An isoleucine on one of the target's helices sat in the middle of this site, with a lysine and a glutamate close by and loops of the two proteins meeting beside it. The target was a GNAT family N-acetyltransferase from Acetobacterium, and the binder was a 126-residue nanobody. All structures and outcomes here were computed, so experiments might tell a different story.

Target sequence: MGDIMETIHEGKNKFYIGADEDDPIAQVNFSLENENKIVIEHVYVSRELREQGIGKILVEKMVDYAREEHKKITSRCSYADEILTKNKEYADIYEQQ

Starting nanobody: QVQLVESGGGLVQAGGSLRLSCAASGRTFSIKAVGWFRQAPGKEREIVGAINTVIDKPYYADSVRGRVTISRDYAQNTVYLQMNSLKPEDTAVYYCAAITKYVLFKIREEDVYDYWGQGTQVTVSS

The predicted pose of the binder on its target:
């Protein structure tokens, strides 16, 4: 429980928290629009984690991933759009549609 | 990669207040949490408090409960530790430290902190 809850794992086109990639307690799903742009498709956080800011941590994980890959980020997820728009520290990476 | 510099330590009378600063430089975007630790002579280093800098959620150790506040200045990449109602037993070297890897809920544990400042002395006289 401790280590599982402490680690963000990389899965197929996602980052997730939990013991099982197919039954995560939180995740962010993404796709590649092209070789230079990542699209955040969906953010899921289980009810027991919602009040702890895990969604923002997952969006920041996507930003860190994009920076390491030298790509920009856009989103089809209103939750992620709100976070990316409201936080100036993401302005260098975020491309609004 | 990340450098941390504490300031604001010094001599203060019991009952007084002091604000410590932790200025970060280098790859500051990689910082996910900042913790404040202290070590009194002959004692093990202990956590005072910490803040998850992604969600701005603080934690305070029971030993300082109600007497300290952690805050941040985003523009200056600085984290503050405000200490009030100081007691002689608060005398210690105070360190700030940073976590640059994702550790969601273990910001209370010293061994997850990968960058450390040099420390600043706080002395509380009777």
């Amino acid at each position: 429980m401790g280590d599982i809850m402490e680690t963000i794992h990389e899965g197929k086109n996602k980052f997730y928290i939990g013991a099982d990639e197919d039954d995560p307690i939180a995740q962010v799903n993404f796709s590649l629009e092209n070789e230079n742009k990542i699209v955040i498709e969906h953010v899921y956080v289980s009810r027991e984690l919602r009040e702890q800011g895990i969604g923002k941590i997952l969006v920041e994980k996507m930003v860190d991933y994009a920076r390491e890959e030298h790509k920009k980020i856009t989103s089809r997820c209103s939750y992620a759009d709100e976070i990316l728009t409201k936080n100036k520290e993401y302005a260098d990476i975020y491309e609004q549609q | 990669q990340v450098q941390l510099v504490e300031s604001g330590g010094g001599l203060v009378q019991a009952g007084g207040s002091l604000r410590l600063s932790c200025a970060a430089s280098g790859r500051t975007f990689s910082i996910k949490a900042v913790g404040w630790f202290r070590q009194a002579p002959g004692k093990e280093r202990e956590i005072v408090g910490a803040i998850n800098t992604v969600i701005d959620k603080p934690y305070y150790a029971d030993s300082v409960r109600g007497r300290v506040t952690i805050s941040r200045d985003y523009a200056q990449n600085t984290v503050y530790l405000q200490m009030n109602s100081l007691k002689p037993e608060d005398t210690a070297v105070y360190y700030c430290a940073a976590i640059t890897k994702y550790v969601l809920f273990k910001i209370r544990e010293e061994d997850v902190y990968d960058y450390w400042g040099q420390g600043t002395q706080v002395t509380v006289s009777s």

Numbering is sequential along each chain, with no antibody scheme applied. That central isoleucine was target I57, initially contacted by binder V54 and I55 in CDR2 and by Y102 and L104 in CDR3. Each variant was built on the best design so far, the incumbent, and compared with it.

## Variant 1: position 54

The edit was V to R at position 54. Binder V54 had rested against target K56, I57 and E60, with a backbone hydrogen bond to K56. Judged against the incumbent, the variant's predicted hold was far looser, and the edit was dropped.

No reliable binding arrangement emerged. Arginine might have paired with E60, but its length and a charge next to K56 probably suited this spot poorly.

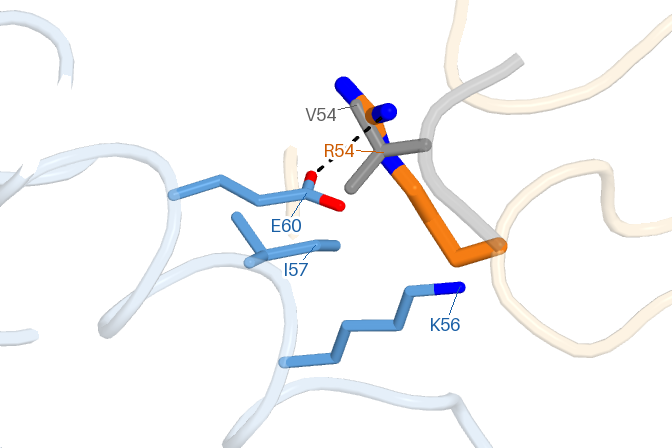
V to R at position 54 near target K56, I57 and E60, with the old side chain gray, the new one orange and target residues blue. These views use one predicted model apiece and draw its polar contacts as dashes; the text follows the consensus of the predictions, so the two can differ.

## Variant 2: positions 32 and 102

This variant combined K to N at position 32, in CDR1, with Y to K at position 102. Binder K32 had formed salt bridges with target E60 and D64. Y102 had lain against target I8, I57, E60, K61 and D64, hydrogen bonding to D64 and the backbone of E60 and K61. With both edits present, the hold was expected to loosen greatly, so neither was kept.

The model could not place the binder with confidence. Losing the charge pairing or the aromatic ring could each have been responsible.

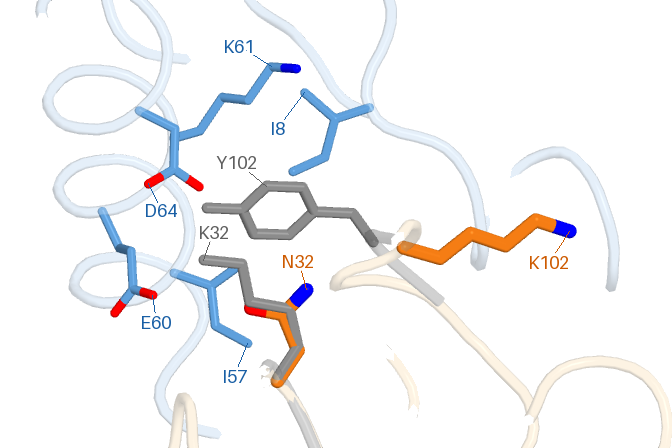
K to N at position 32 and Y to K at position 102, laid onto the earlier pose beside target I8, I57, E60, K61 and D64.

## Variant 3: position 54

Next came V to L at position 54, again replacing the valine against target K56, I57 and E60. Bearing this substitution, the binder was predicted to bind much less strongly, and valine stayed.

Its placement was uncertain. Leucine is hydrophobic too, but longer and branched farther from the backbone, which suggested that shape mattered here as well as polarity.

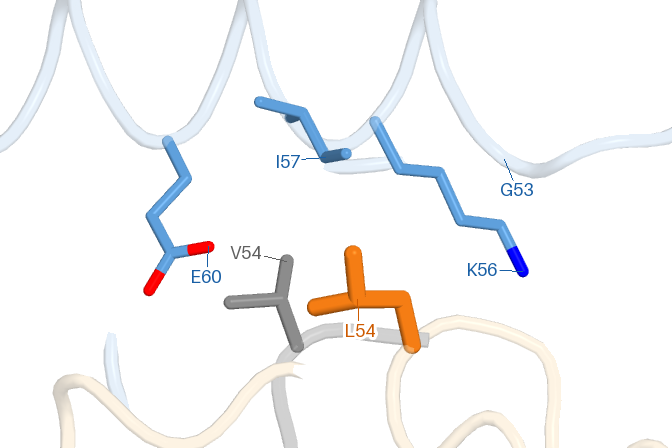
V to L at position 54, with target G53, K56, I57 and E60.

## Variant 4: positions 29 and 114

The edits were F to R at position 29, in CDR1, and D to N at position 114, in CDR3. Binder F29 had only grazed target E60 and R67, and D114 had no persistent contact. The pair likely made a tighter binder, by prediction, and both entered the incumbent.

R29 formed a salt bridge with target D92 and lay against R67 despite their like charges, while N114 stayed clear. Binder I55 picked up target K56, and Y102 lost its hydrogen bonds to the target backbone. The new salt bridge was a plausible cause, though neither edit was tested alone.

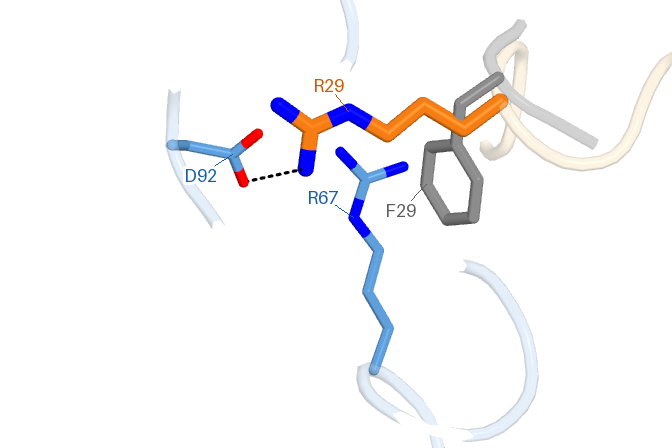
F to R at position 29, with target R67 and D92.

## Variant 5: position 55

The edit was I to Y at position 55, where the isoleucine had contacted target G53, K56 and I57. The model pointed to severely impaired binding, and the incumbent stood.

There was no dependable pose to inspect. Glycine lets a neighbor approach the target backbone closely, and a large ring may not have fitted there.

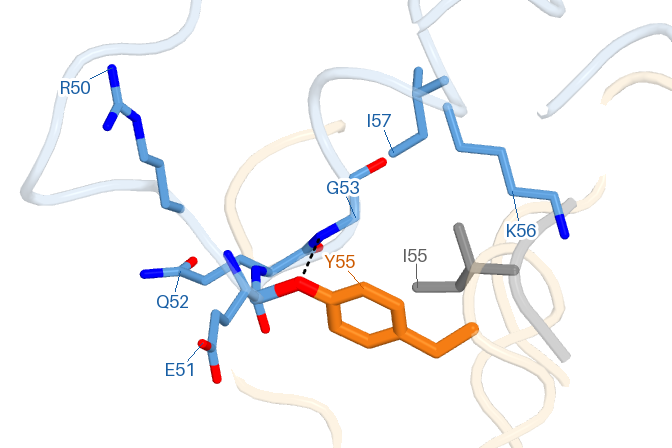
I to Y at position 55, with target R50 through G53, K56 and I57.

## Variant 6: positions 29 and 106

Here R to S at position 29 came with K to T at position 106, in CDR3. Binder R29 had paired with target D92 and touched R67, while K106 had paired with target D3 and touched E6. Against the incumbent, the computed hold was looser, and both edits were discarded.

S29 merely brushed target E60, D64 and R67, and T106 touched D3 without a salt bridge. Binder F105 gained contact with target I54 but lost its backbone hydrogen bond to E6. Removing positive partners for the target's acids probably hurt, although the cost could not be divided between the edits.

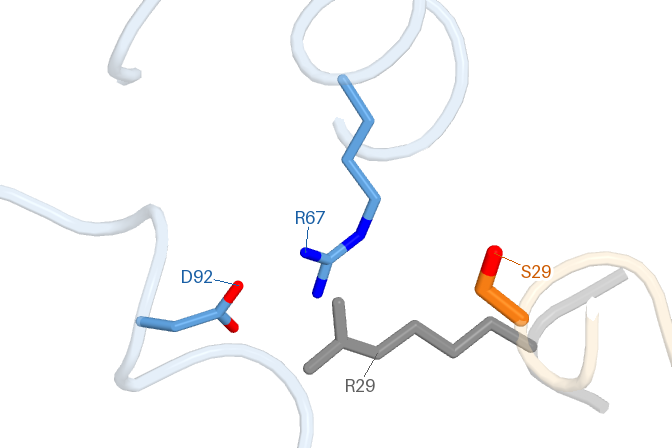
R to S at position 29, with target R67 and D92.

## Variant 7: positions 54 and 104

This variant paired V to T at position 54 with L to A at position 104. Binder V54 had touched target I57 and E60 and hydrogen bonded to K56. L104 had contacted target E6, I17, I54 and I57, with a backbone hydrogen bond to E6. Given these edits, the hold was predicted to loosen sharply, and neither was retained.

No convincing complex formed in the model. Threonine keeps valine's shape but adds a hydroxyl, and alanine removes most of leucine's bulk, so either could have weakened the hydrophobic contact.

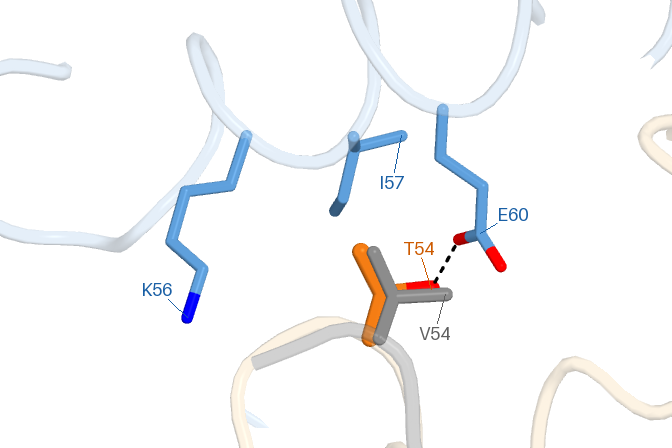
V to T at position 54, with target K56, I57 and E60.

## Variant 8: position 52

The edit was N to I at position 52, a CDR2 residue that had only skimmed target I57. Carrying it, the binder was expected to bind far less strongly, so asparagine remained.

The pose became unreliable, which so faint a contact did not explain. The asparagine may have supported the shape of CDR2.

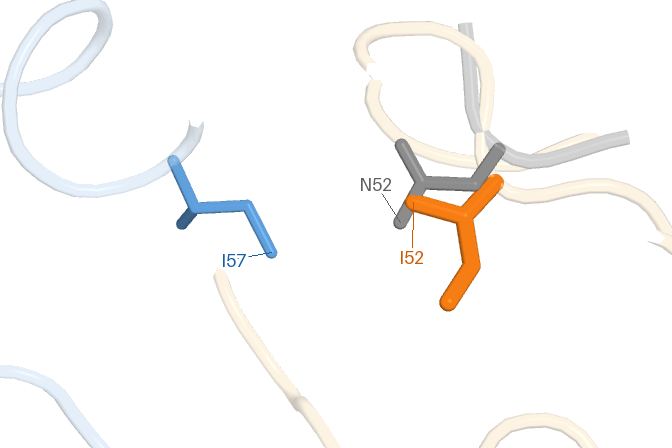
N to I at position 52, with target I57.

## Variant 9: position 104

The edit was L to I at position 104, replacing the leucine against target E6, I17, I54 and I57. It likely made the binder tighter in the model, and it was carried forward.

I104 kept the backbone hydrogen bond to target E6 and contact with E6 and I54, but no longer reached I17 or I57. The contacts did not account for the gain; branching nearer the backbone might have steadied the loop.

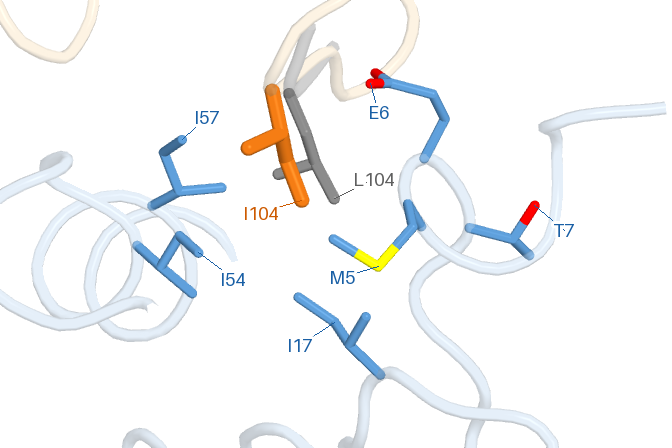
L to I at position 104, with target M5, E6, T7, I17, I54 and I57.

## Variant 10: positions 54 and 55

V to W at position 54 was combined with I to L at position 55. The old pair had covered target G53, K56, I57 and E60. The prediction was greatly impaired binding, and the incumbent was unchanged.

The binder found no well-defined position. Tryptophan's bulk was an obvious suspect, but leucine's different branching could also have contributed.

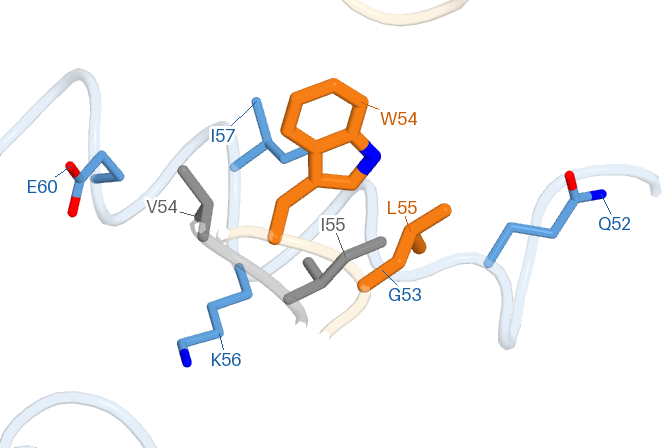
V to W at position 54 and I to L at position 55, laid onto the earlier pose beside target Q52, G53, K56, I57 and E60.

## Variant 11: positions 102 and 104

The edits were Y to A at position 102 and I to V at position 104. Binder Y102 had touched target I8 and K61 and hydrogen bonded to D64. I104 had touched target E6 and I54, with a backbone hydrogen bond to E6. Measured only by prediction against the incumbent, the hold was far looser, and both edits were set aside.

No trustworthy pose resulted. Both side chains shrank, probably leaving too little of CDR3 against the target.

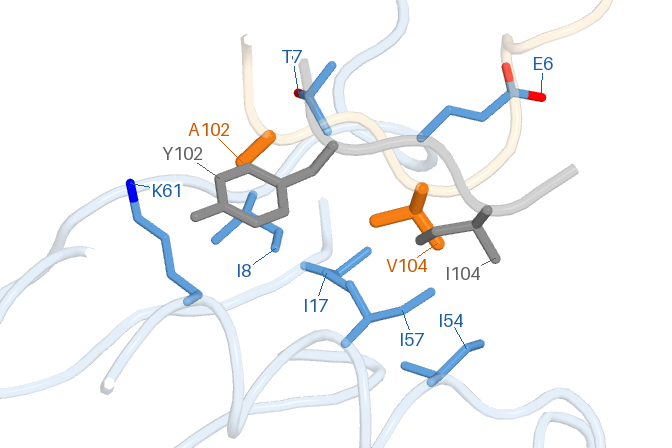
Y to A at position 102 and I to V at position 104, with target E6, T7, I8, I17, I54, I57 and K61.

## Variant 12: position 105

The edit was F to E at position 105, in CDR3. The phenylalanine had lain against target M5 and Q52, with a backbone hydrogen bond to E6. With glutamate there, the hold was predicted to tighten, and this became the incumbent.

E105 itself only brushed target G2. Elsewhere, binder R72 formed a salt bridge with target E89, Y102 regained I57 and I104 reached M5, while V54 and I55 lost their contacts with K56. The benefit may therefore have come from a shift in how the whole binder sat.

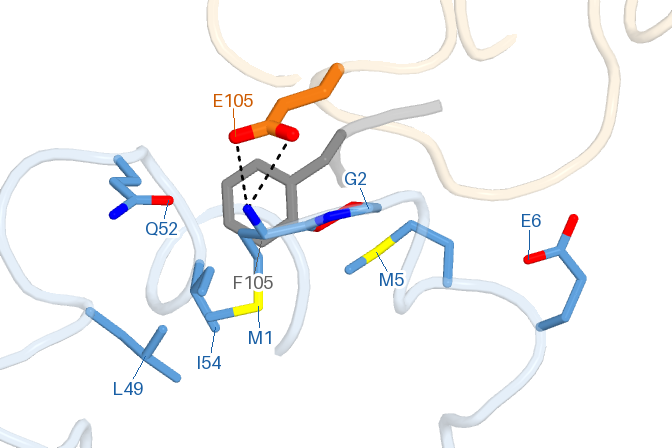
F to E at position 105, with target M1, G2, M5, E6, L49, Q52 and I54.

## Variant 13: position 102

The edit was Y to L at position 102, where tyrosine had contacted target I8, I57 and K61 and hydrogen bonded to D64. With this substitution, the binder was computed to bind much less strongly, and tyrosine stayed.

The model gave no secure placement. Like lysine and alanine earlier, leucine lacked both the ring and the hydroxyl, and this lone edit suggested that hydrophobicity was not enough.

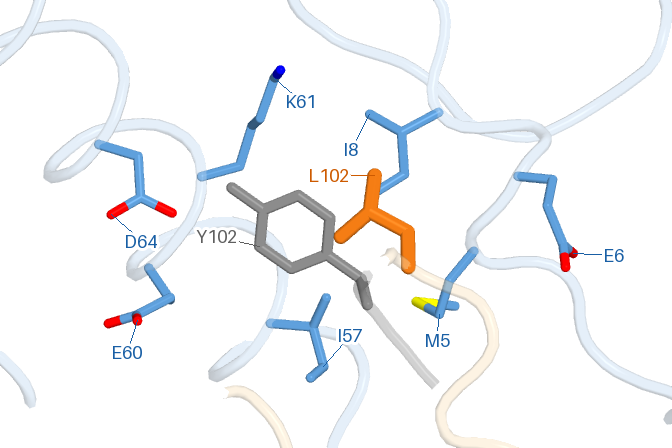
Y to L at position 102, laid onto the earlier pose beside target M5, E6, I8, I57, E60, K61 and D64.

## Variant 14: positions 104 and 112

This variant joined I to L at position 104 with V to P at position 112, also in CDR3. Binder I104 had touched target M5 and I54, while V112 had no lasting contact. Together the edits likely gave a tighter binder, as modelled, and both were kept.

The restored leucine reached target M5, T7, I8, I17, I54 and I57. P112 stayed off the target but may have stiffened the loop. Since isoleucine had beaten leucine earlier, either the preference depended on surrounding residues or proline supplied the gain.

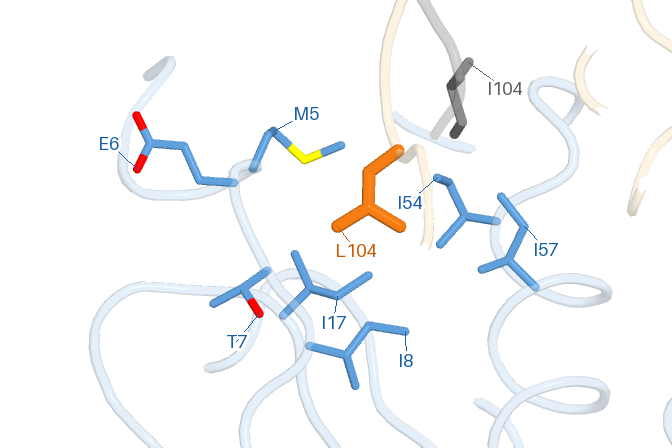
I to L at position 104, with target M5 through I8, I17, I54 and I57.

## Variant 15: positions 54 and 104

The edits were V to E at position 54 and L to F at position 104. Binder V54 had been back against target K56, I57 and E60, and L104 had filled the patch between target M5, I17 and I57. The model indicated heavily impaired binding, and neither edit survived.

The pose was unresolved. Glutamate could have been repelled by target E60, and phenylalanine could have overfilled the patch.

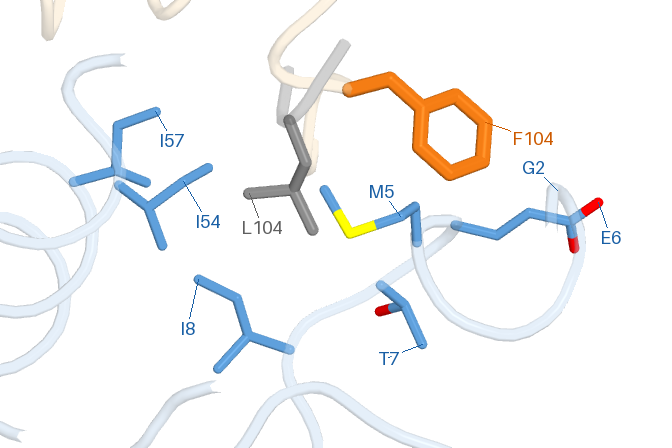
L to F at position 104, laid onto the earlier pose beside target G2, M5 through I8, I54 and I57.

## Variant 16: positions 54 and 55

Here V to K at position 54 came with I to T at position 55, replacing the pair against target G53, K56, I57 and E60. Relative to the incumbent, the expected hold was far looser, and both were dropped.

No clear binding mode appeared. The edits probably stripped hydrophobic cover from I57, and lysine also brought a like charge toward K56.

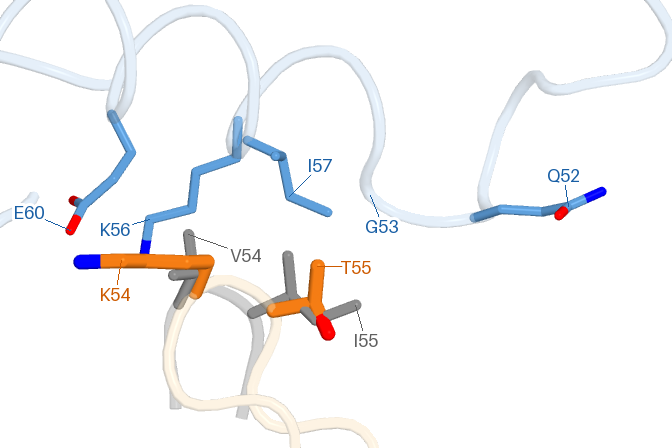
V to K at position 54 and I to T at position 55, laid onto the earlier pose beside target Q52, G53, K56, I57 and E60.

## Variant 17: positions 29 and 104

The edits were R to K at position 29 and L to S at position 104. Binder R29 had paired with target D92 and touched R67, and L104 had contacted target M5, T7, I8, I17, I54 and I57. With both in place, the hold was predicted to weaken greatly, so the incumbent stood.

The complex could not be modelled confidently. Lysine preserved the charge, making small, polar serine the likelier cause, though this was not isolated.

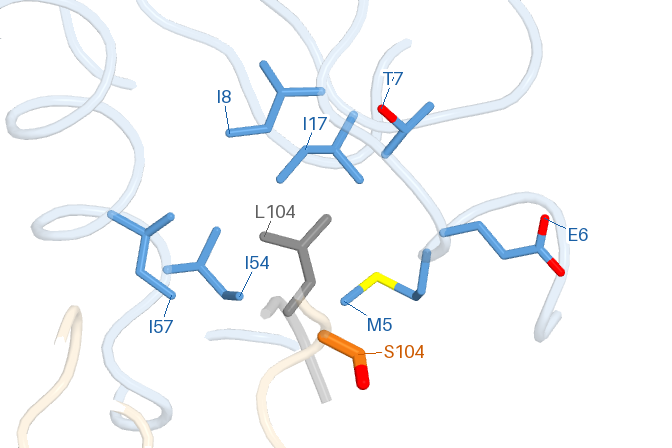
L to S at position 104, laid onto the earlier pose beside target M5 through I8, I17, I54 and I57.

## Variant 18: position 55

The edit was I to M at position 55, replacing the contact with target G53, K56 and I57. Bearing methionine, the binder was predicted to bind far less strongly, and isoleucine was retained.

M55 still touched G53 and I57 but lost K56. That alone hardly explained so large a drop, since variant 12 had also lost this contact. Isoleucine's compact, rigid shape may have mattered.

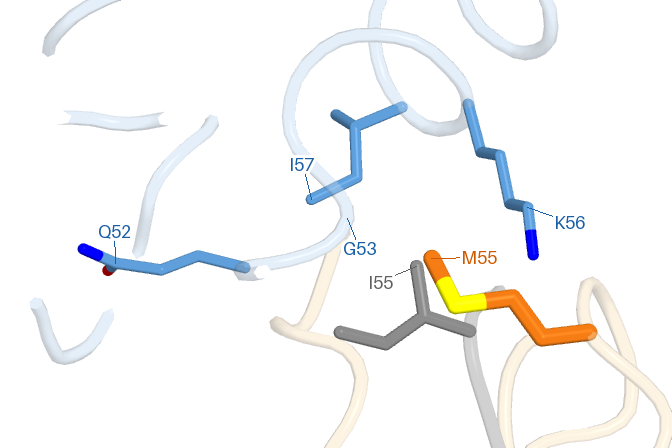
I to M at position 55, with target Q52, G53, K56 and I57.

## What the predictions favored

The best design was variant 14, predicted to bind far better than the start and with a confidently modelled interface. Its net edits were F to R at position 29, F to E at position 105, V to P at position 112 and D to N at position 114.

Final nanobody: QVQLVESGGGLVQAGGSLRLSCAASGRTRSIKAVGWFRQAPGKEREIVGAINTVIDKPYYADSVRGRVTISRDYAQNTVYLQMNSLKPEDTAVYYCAAITKYVLEKIREEDPYNYWGQGTQVTVSS

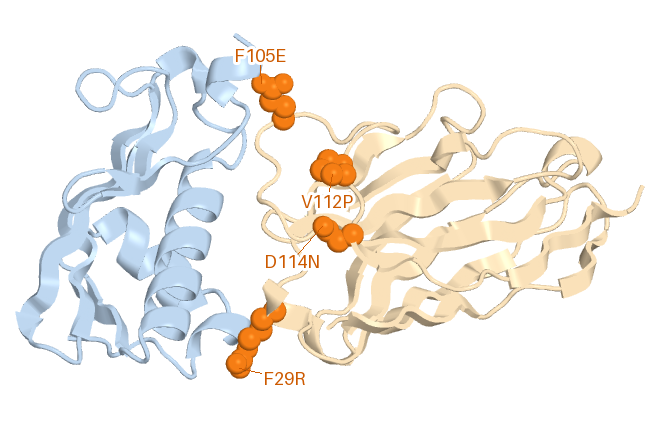
The final complex, with the target pale blue, the binder pale orange and side chains differing from the start as orange spheres.

The predictions favored compact, branched hydrophobic residues at binder positions 54 and 55, against the helix around target I57. No variant replacing V54 or I55 held up. They also favored tyrosine at 102, lying across target I8, I57 and K61 and hydrogen bonding to D64. Position 104 suited leucine or isoleucine, depending on context, in the hydrophobic patch around target M5 and I54.

Around that core, the favored design placed positive charges by target acids, with K32 meeting E60 and D64 and R29 meeting D92. Position 105 did better with glutamate than phenylalanine, and framework Y74 touched target E89. The changes to avoid, on these predictions, were longer, bulkier or charged residues at 54 and 55, isoleucine in place of N52, and loss of the tyrosine at 102. Smaller or aromatic residues at 104 also fared badly, although they were only tried alongside other edits.